Mutating a minibinder against the phosphatase PrpC

The target is the serine/threonine protein phosphatase PrpC from Desulfofustis glycolicus: MVMKEQHLTIDAAGGSRKGVGRRRNEDRFLVQTIGDSTLLAVSDGMGGHPAGDIAAEDILKSLSAREEDISDPLSFLIAAVASAEASILKRVERNTELTGMGATITAALIRASEVFWVHVGDSRLYLFRDGKMQQITKDQSFLQDFIDDGTLTPQQAAEHPMAHVLDQCVGCAEAVPESGAFSIVTGDLLLLCTDGVYRYVGETEIGNLLNTSGDASDQVDRLLKLAVRAGTRDDATAVVAVL

The starting design is a helical minibinder of 73 residues: QEEILERFQFEIMELKKAFRKARKGGKDATDEALEDFEEFIEDIEDEDMEEDQKEQILELLRKYKRKLKKAFQ

Structure prediction before any mutation:
């Protein structure tokens, strides 16, 4: 019984807070061990009056497969998104009042010294390394095309009344997920979060907080409290993994 | 607000779906989708909101409509 450093359990935690004045929290998160892997996810549900939280739940159910071994992490993540979209479509077929339901997904699977990820929407995956934040995912926002063509500066887009409008979501318009992989080292932190966190707490302040001591649970609690103090009225969700 | 964002999200997605279907050789509903989108723009013109914010929204919605039509030629 010889332990290699690659067999150590990842220190990971998640948390969520309902937005002030909202009837339901439509965000979901997942922190789960599957075999030798750690699965992390956040989802921001949307879709009009009835059931954004249902869409977010469907996505996380697709990721919560009971497989003990995942042979191909990237294929697993991509297939889970496709399965979730199929499930959402079936719900709308059975109950047309759910038309327009959908959700974001940002998920990461950590195995040994690698992270595999999948992304639809504007939730985010960050790597914090050597005191620096790096956003791994690119926001699939409606305004991104206008930033790219020079109609809006990034600052103007961030302040725009349509800043929250998505170009892609699961269950909306045949979402095309973004995916990838990267290597990690001891001392890295991963942050997954919904826009209720990062819209109100700038990257510099997030980075300063993640640079403080504490386990993943402490980091999540402090981050969500900071979002509330910064004035978020949106649902706010974060998942942290300390590597 | 949340209701306004959900309306934008829904209408933008419906226009996108219509153009995607027409490109794949399905039933051509782009004229109908463009009419629906124009009605949405008119609804925004009538909204009781701050005038500068309204104009920012309308400018982008009209540009988006033009970009979709142009890309479809």
């Amino acid at each position: 019984m010889v332990m290699k450093e690659q067999h150590l359990t990842i220190d990971a935690a998640g948390g969520s807070r309902k937005g002030v004045g909202r009837r339901r929290n439509e965000d979901r998160f997942l922190v789960q061990t599957i075999g030798d892997s750690t699965l992390l996810a956040v989802s921001d549900g949307m879709g009009g009056h009835p059931a954004g939280d249902i869409a977010a739940e469907d996505i996380l159910k697709s990721l919560s497969a009971r497989e003990e071994d995942i042979s191909d992490p990237l294929s697993f993540l991509i297939a889970a998104v496709a399965s979730a979209e199929a499930s959402i479509l079936k719900r709308v077929e059975r109950n047309t009042e759910l038309t327009g339901m959908g959700a974001t997904i940002t998920a990461a699977l950590i195995r040994a010294s690698e992270v595999f990820w999948v992304h639809v929407g504007d939730s985010r995956l960050y790597l914090f390394r050597d005191g620096k934040m790096q956003q791994i995912t690119k926001d699939q926002s409606f305004l991104q095309d206008f930033i790219d063509d020079g109609t809006l500066t990034p600052q103007q887009a961030a302040e725009h009344p349509m800043a929250h409008v998505l170009d892609q979501c699961v269950g909306c318009a045949e979402a095309v997920p973004e995916s990838g992989a990267f290597s990690i080292v001891t001392g890295d932190l991963l942050l997954l979060c919904t826009d209720g966190v990062y819209r109100y707490v700038g990257e510099t302040e997030i980075g300063n907080l993640l640079n403080t001591s504490g386990d993943a649970s402490d980091q999540v609690d402090r981050l969500l409290k900071l979002a509330v103090r910064a004035g978020t009225r949106d649902d706010a969700t974060a998942v942290v993994a300390v590597l | 607000q949340e209701e306004i964002l959900e309306r934008f999200q829904f209408e933008i997605m419906e226009l996108k779906k219509a153009f995607r279907k027409a490109r794949k050789g399905g039933k051509d509903a782009t004229d109908e989708a463009l009419e629906d989108f124009e009605e949405f723009i008119e609804d925004i013109e009538d909204e009781d909101m701050e005038e500068d914010q309204k104009e920012q929204i309308l400018e982008l919605l009209r540009k988006y409509k033009r970009k979709l039509k142009k890309a479809f030629q």

The binder's first helix lies along a target loop running from Val165 to Glu174. Its third helix meets a target helix bearing Phe142, Phe146 and Asp149, and the loop residues His160, Pro161 and Met162. Residues numbered above 73 belong to the target, and the rest are the binder's unless stated.

All structures and changes in binding described here are predictions, not measurements. Each round is compared with the working design, the best so far, which at first is the starting design.

Round 1 puts aspartate in place of Glu2, which forms a salt bridge with the target's Arg22, and valine in place of Leu61, which rests on Met162. The variant ranks about level and is set aside. Neither shorter side chain keeps a steady contact, suggesting that the original contacts contribute little.

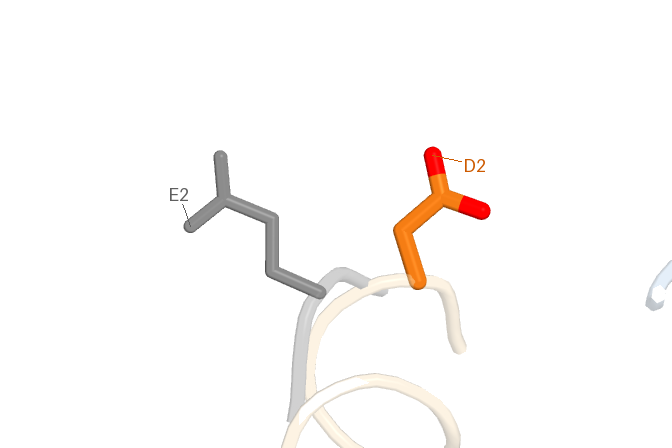
Aspartate in place of Glu2, with the old binder overlaid on the new pose, the old side chain gray, the new one orange and no target residue (blue in the close-ups) near enough to draw. Only one of the repeated predictions is pictured each time, with dashes for its possible hydrogen bonds; the discussion ignores those that don't recur across predictions.

Round 2 tries glycine in place of Gln9 and alanine in place of Lys63. Gln9 touches the target's Met46 and hydrogen-bonds to the Leu166 backbone, while Lys63 meets Phe146, Asp149 and Thr151. The prediction is essentially unchanged, and the working design stays. Both small residues only graze the target, so the lost polar bonds appear dispensable here.

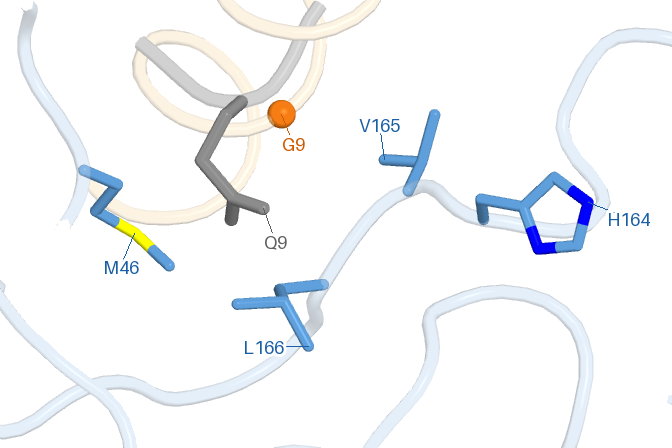
Glycine in place of Gln9, with the target's Met46, Val165 and Leu166.

In round 3, lysine goes in place of Glu2, the partner of the target's Arg22, and methionine in place of Leu60, which lies against Phe146 and His160. The result is a near tie, and neither is kept. Met60 also reaches Phe142, Leu143 and Leu152, but Lys2 brings a like charge near Arg22, and Lys63 loses its polar bonds. Gains and losses may cancel.

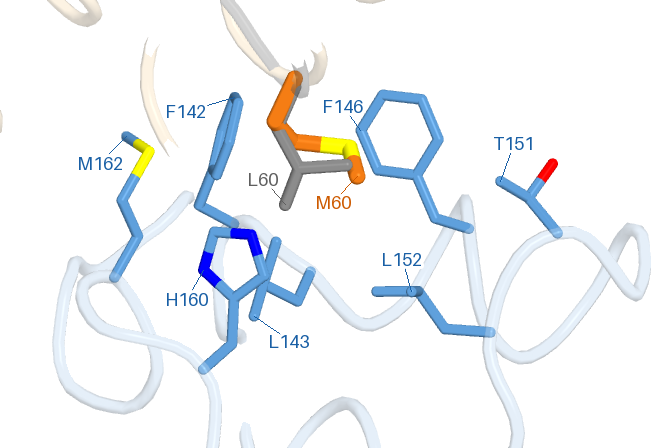
Methionine in place of Leu60, with the target's Phe142, Leu143, Phe146, Leu152 and His160.

Round 4 brings leucine in place of Ile12, which touches Phe142, and isoleucine in place of Arg20, which bonds to the Ala173 backbone and pairs with Glu174. The ranking hardly moves, so nothing is adopted. Leu12 preserves the nonpolar contact, while Ile20 has no lasting partner. The arginine's salt bridge may be worth little because water competes for it.

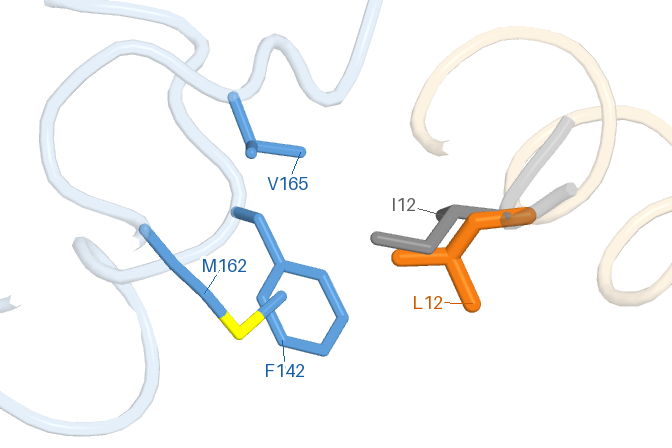
Leucine in place of Ile12, with the target's Phe142, Met162 and Val165.

Round 5 tests alanine in place of Arg20, giving up the same bonds, and asparagine in place of Leu60, the neighbor of Phe146 and His160. The calculation has no clear preference, leaving the working design as it is. Asn60 still touches Phe146 and hydrogen-bonds to His160. Ala20 touches Glu174, and the binder's Arg23 takes over that salt bridge, which may compensate.

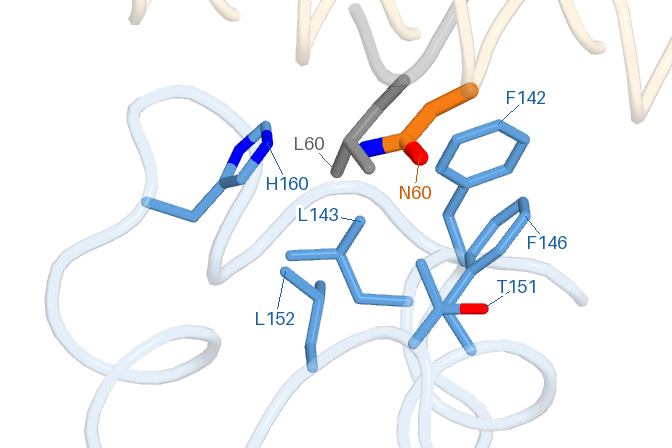
Asparagine in place of Leu60, with the target's Phe142, Phe146 and His160.

Round 6 places isoleucine in place of Leu60, beside Phe146 and His160, and leucine in place of Lys63, which contacts Phe146, Asp149 and Thr151. This pair comes out ahead in the prediction and enters the working design. Ile60 adds Phe142, Leu143 and Met162 to its neighbors, while Leu63 keeps only Phe146. Together they probably cover this oily patch better, though neither can be credited separately.

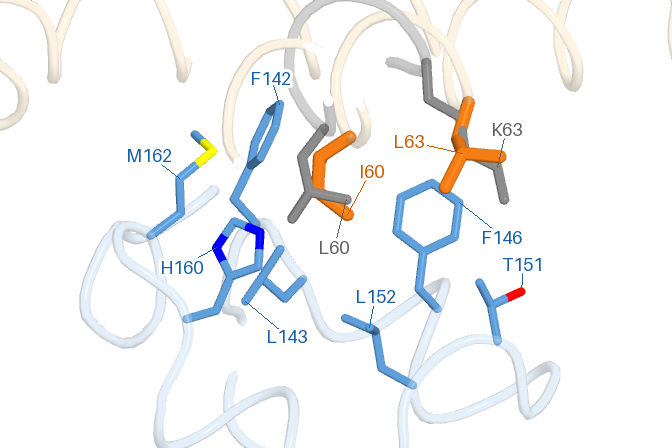
Isoleucine in place of Leu60 and leucine in place of Lys63, with the target's Phe142, Leu143, Phe146, His160 and Met162.

In round 7, asparagine stands in place of Lys16, which now touches Phe142 and forms salt bridges with Asp145 and Asp167, and alanine in place of Leu63, which leans on Phe146. The variant ranks lower and is dropped. Asn16 hydrogen-bonds to Asp167, and Ala63 still meets Phe146. Losing a positive charge beside the aspartates is a plausible cost, as is the smaller nonpolar surface at 63.

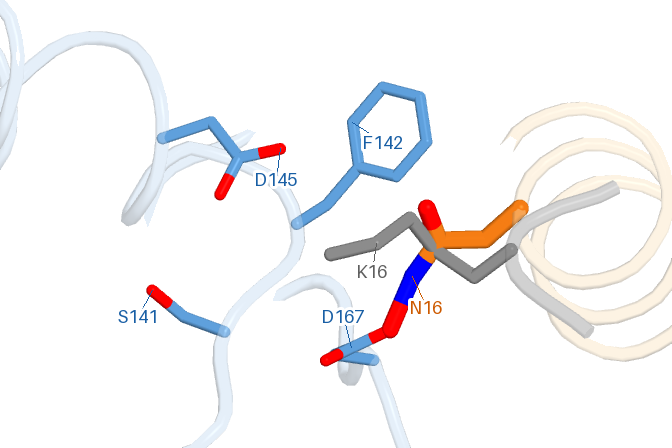
Asparagine in place of Lys16, with the target's Phe142, Asp145 and Asp167.

Round 8 introduces arginine in place of Leu61, now against Phe142, and glutamine in place of Lys67, which lies on Phe146 and pairs with Asp149. The calculation strongly disfavors the pair, and it is discarded. No reliable bound structure emerges, so new contacts cannot be read. A charge in a nonpolar position and a lost salt bridge could each contribute.

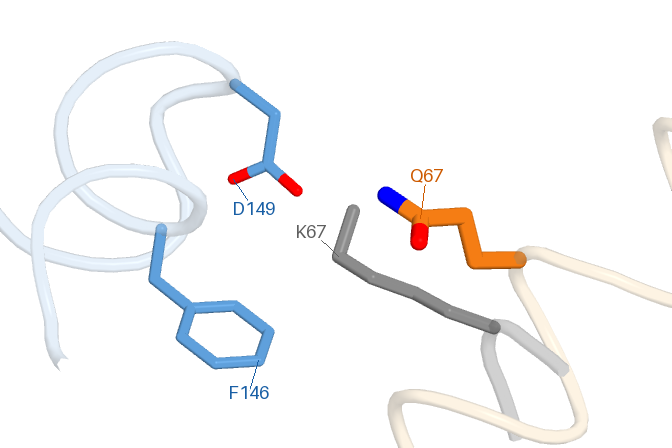
Glutamine in place of Lys67, overlaid on the working design's pose, with the target's Phe146 and Asp149.

Round 9 has methionine in place of Arg20, currently touching Gln168, and isoleucine in place of Tyr64, which contacts Phe142, Asp145 and Phe146 and hydrogen-bonds to the first two. It comes out behind in the prediction and is not kept. Met20 makes no steady contact. Ile64 retains both phenylalanines, but Ile60 and Leu61 lose Phe142. Since earlier replacements of Arg20 were tolerated, removing the aromatic ring is the likelier cause.

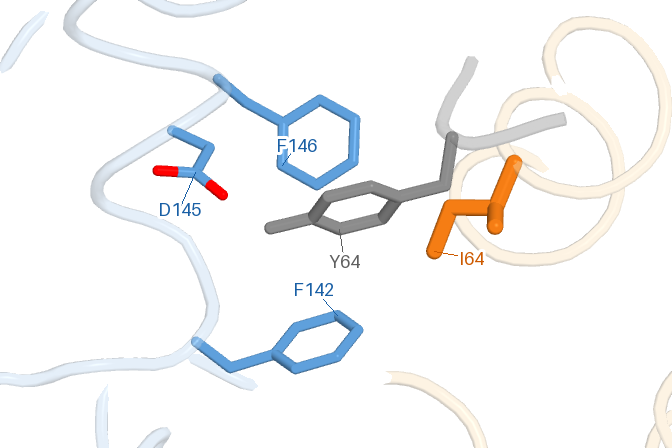
Isoleucine in place of Tyr64, with the target's Phe142, Asp145 and Phe146.

Round 10 combines tyrosine in place of Leu61, which touches Phe142, with valine in place of Lys67, the partner of Phe146 and Asp149. The variant is expected to be a much weaker binder and is rejected. Tyr61 has no stable hold on the target, and Val67 keeps Phe146 without the salt bridge. Gln56 and Ile57 also lose His160 and Pro161, respectively, hinting that the third helix sits less well.

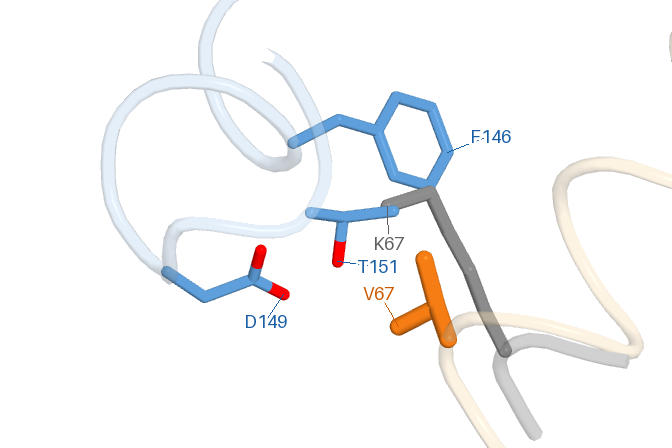
Valine in place of Lys67, with the old binder overlaid on the new pose and the target's Phe146, Asp149 and Thr151.

Round 11 uses methionine in place of Gln9, which hydrogen-bonds to the Leu166 backbone, and glutamate in place of Leu61, beside Phe142. It ranks far lower, and the working design stands. The complex is too uncertain to inspect. Position 9 earlier tolerated glycine, so suspicion falls on the charge at 61, which would be costly to bury.

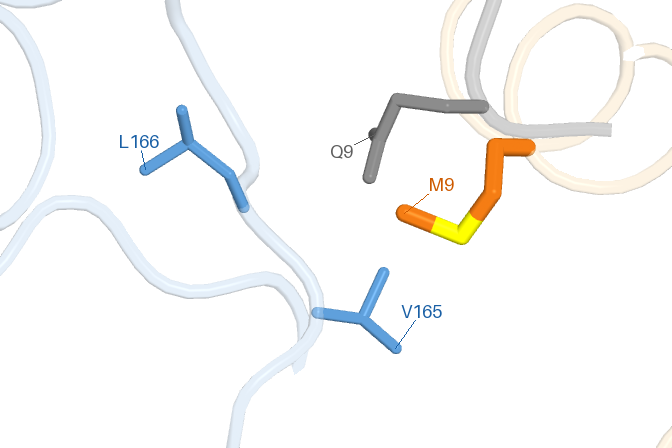
Methionine in place of Gln9, with the target's Val165 and Leu166.

Round 12 sets valine in place of Gln53, which touches Pro161, and asparagine in place of Ile60, which spans the patch around Phe142 and Phe146. The pair falls far behind in the prediction and is left out. Val53 keeps Pro161, but Asn60 loses Phe142, Leu143 and Met162. Asparagine may have been harmless in round 5 because the leucine it replaced lacked those contacts to begin with.

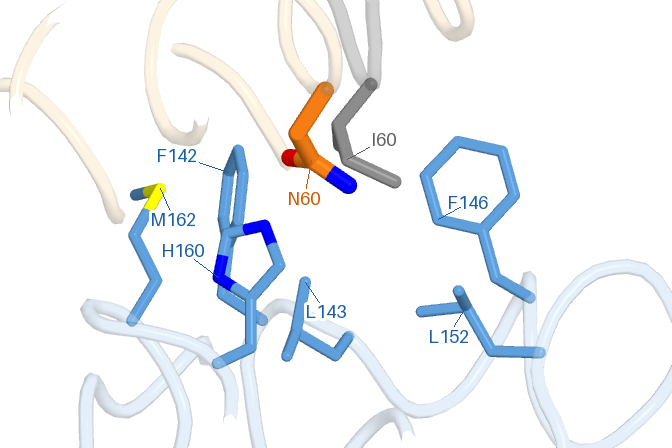
Asparagine in place of Ile60, with the target's Phe142, Leu143, Phe146, His160 and Met162.

In round 13, proline goes in place of Leu63 and leucine in place of Lys67. Both original residues touch Phe146, and the lysine also pairs with Asp149. A much weaker binder is expected, so neither is retained. Pro63 loses steady contact, Leu67 keeps only Phe146, and Lys16 loses its bridge to Asp145. Proline lacks the backbone hydrogen that a helix needs, so distortion may compound the missing charge.

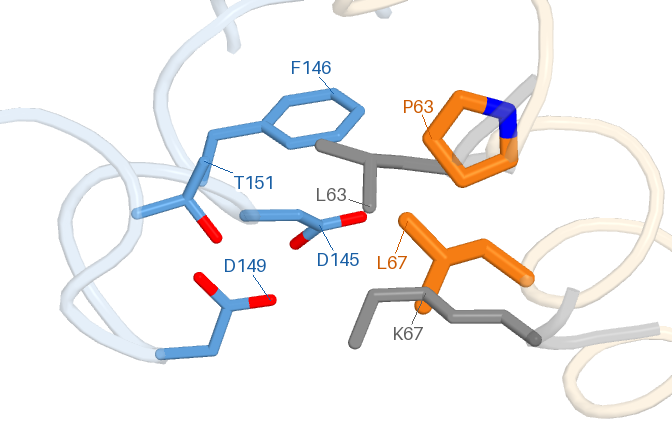
Proline in place of Leu63 and leucine in place of Lys67, with the target's Asp145, Phe146 and Asp149.

Round 14 puts phenylalanine in place of both Met13 and Tyr64. Met13 touches the target's Met46, Leu166 through Cys169, and Cys172, while Tyr64 meets Phe142, Asp145 and Phe146. The calculation favors this variant, which becomes the working design. Phe13 keeps the loop contacts but not Met46, and Phe64 touches only Phe142. Elsewhere, Phe8 regains Met162 and Val165, and Lys16 bonds to the Asp167 backbone again. The contacts do not clearly explain the gain, though a rigid ring at 13 might seat the first helix better.

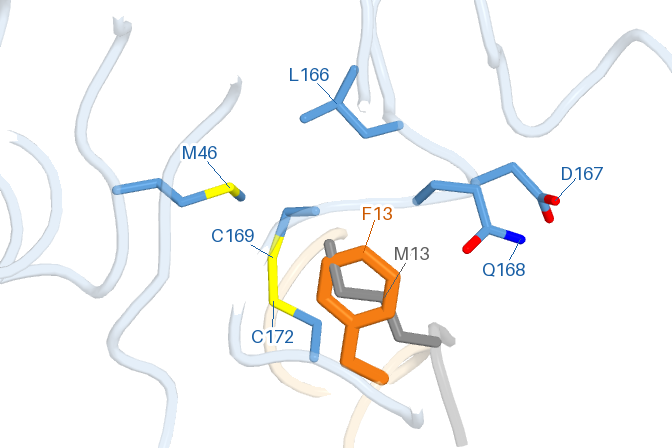
Phenylalanine in place of Met13, with the target's Met46, Leu166, Asp167, Gln168, Cys169 and Cys172.

Round 15 tries asparagine in place of Lys16, which holds Asp167 by a salt bridge and a backbone hydrogen bond and touches Ala173, along with aspartate in place of Glu59, which has no steady target contact. The variant ranks lower and is passed over. Asn16 keeps only a hydrogen bond to Asp167, and Asp59 stays clear of the target, pointing to the lost charge as the probable cause.

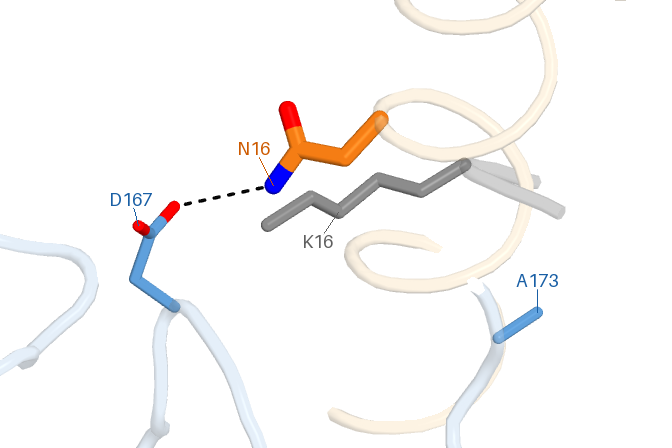
Asparagine in place of Lys16, with the target's Asp167 and Ala173.

Round 16 pairs asparagine in place of Lys16, again the partner of Asp167 and Ala173, with asparagine in place of the binder's Asp46, which lies on the second helix without a steady target contact. The calculation disfavors it, and the working design is unchanged. Asn16 bonds only to the Asp167 backbone, and Asn46 gains no contact. Three different pairings with Asn16 all rank lower, suggesting that a hydrogen bond cannot replace this salt bridge.

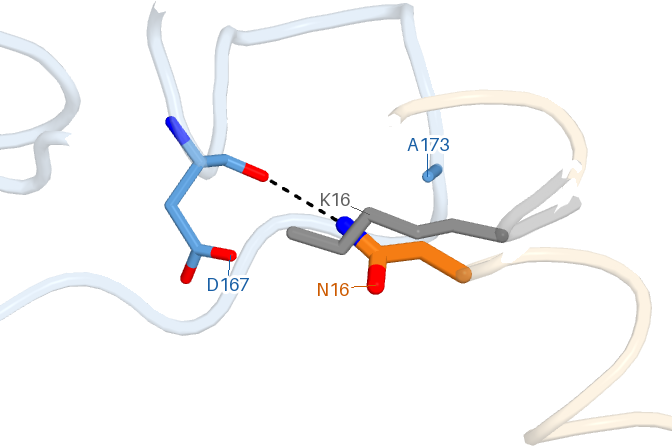
Asparagine in place of Lys16, shown beside the target's Asp167 and Ala173.

The best design comes from round 14 and carries Phe13, Ile60, Leu63 and Phe64. It has a confidently modelled interface and is expected to be a stronger binder than the starting design.

Its sequence is: QEEILERFQFEIFELKKAFRKARKGGKDATDEALEDFEEFIEDIEDEDMEEDQKEQILEILRLFKRKLKKAFQ

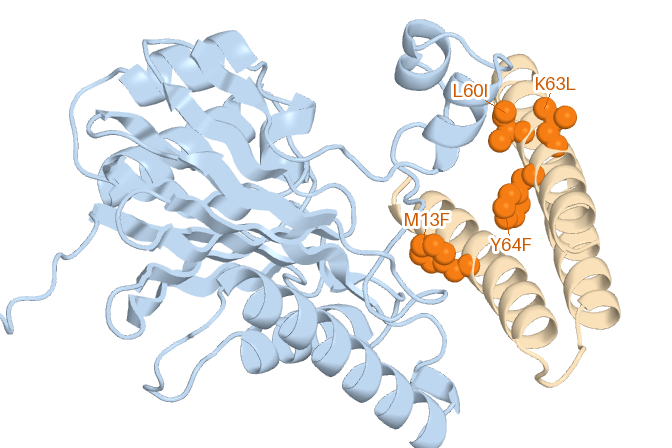
The whole final complex, with the target pale blue, the binder pale orange and side chains that differ from the start as orange spheres.

The predictions favor a nonpolar face on the third helix, against the target's Phe142, Leu143, Phe146 and Met162. That means isoleucine at 60, paired with leucine at 63, a modest aliphatic residue at 61 and an aromatic ring at 64, where a hydroxyl seems unnecessary. On the first helix, they favor phenylalanine at 13 along the Leu166 to Cys172 loop, tested only together with Phe64. They also favor positive charge beside the target's aspartates, with Lys16 at Asp167 and, less certainly, Lys67 at Asp149. Positions 2, 9 and 20 appear more forgiving.

The calculation argues against charged residues or tyrosine at 61, asparagine in place of Ile60, proline within the third helix, and neutral replacements for Lys16 or Lys67. Because every mutation came with a partner, each of these preferences remains an inference.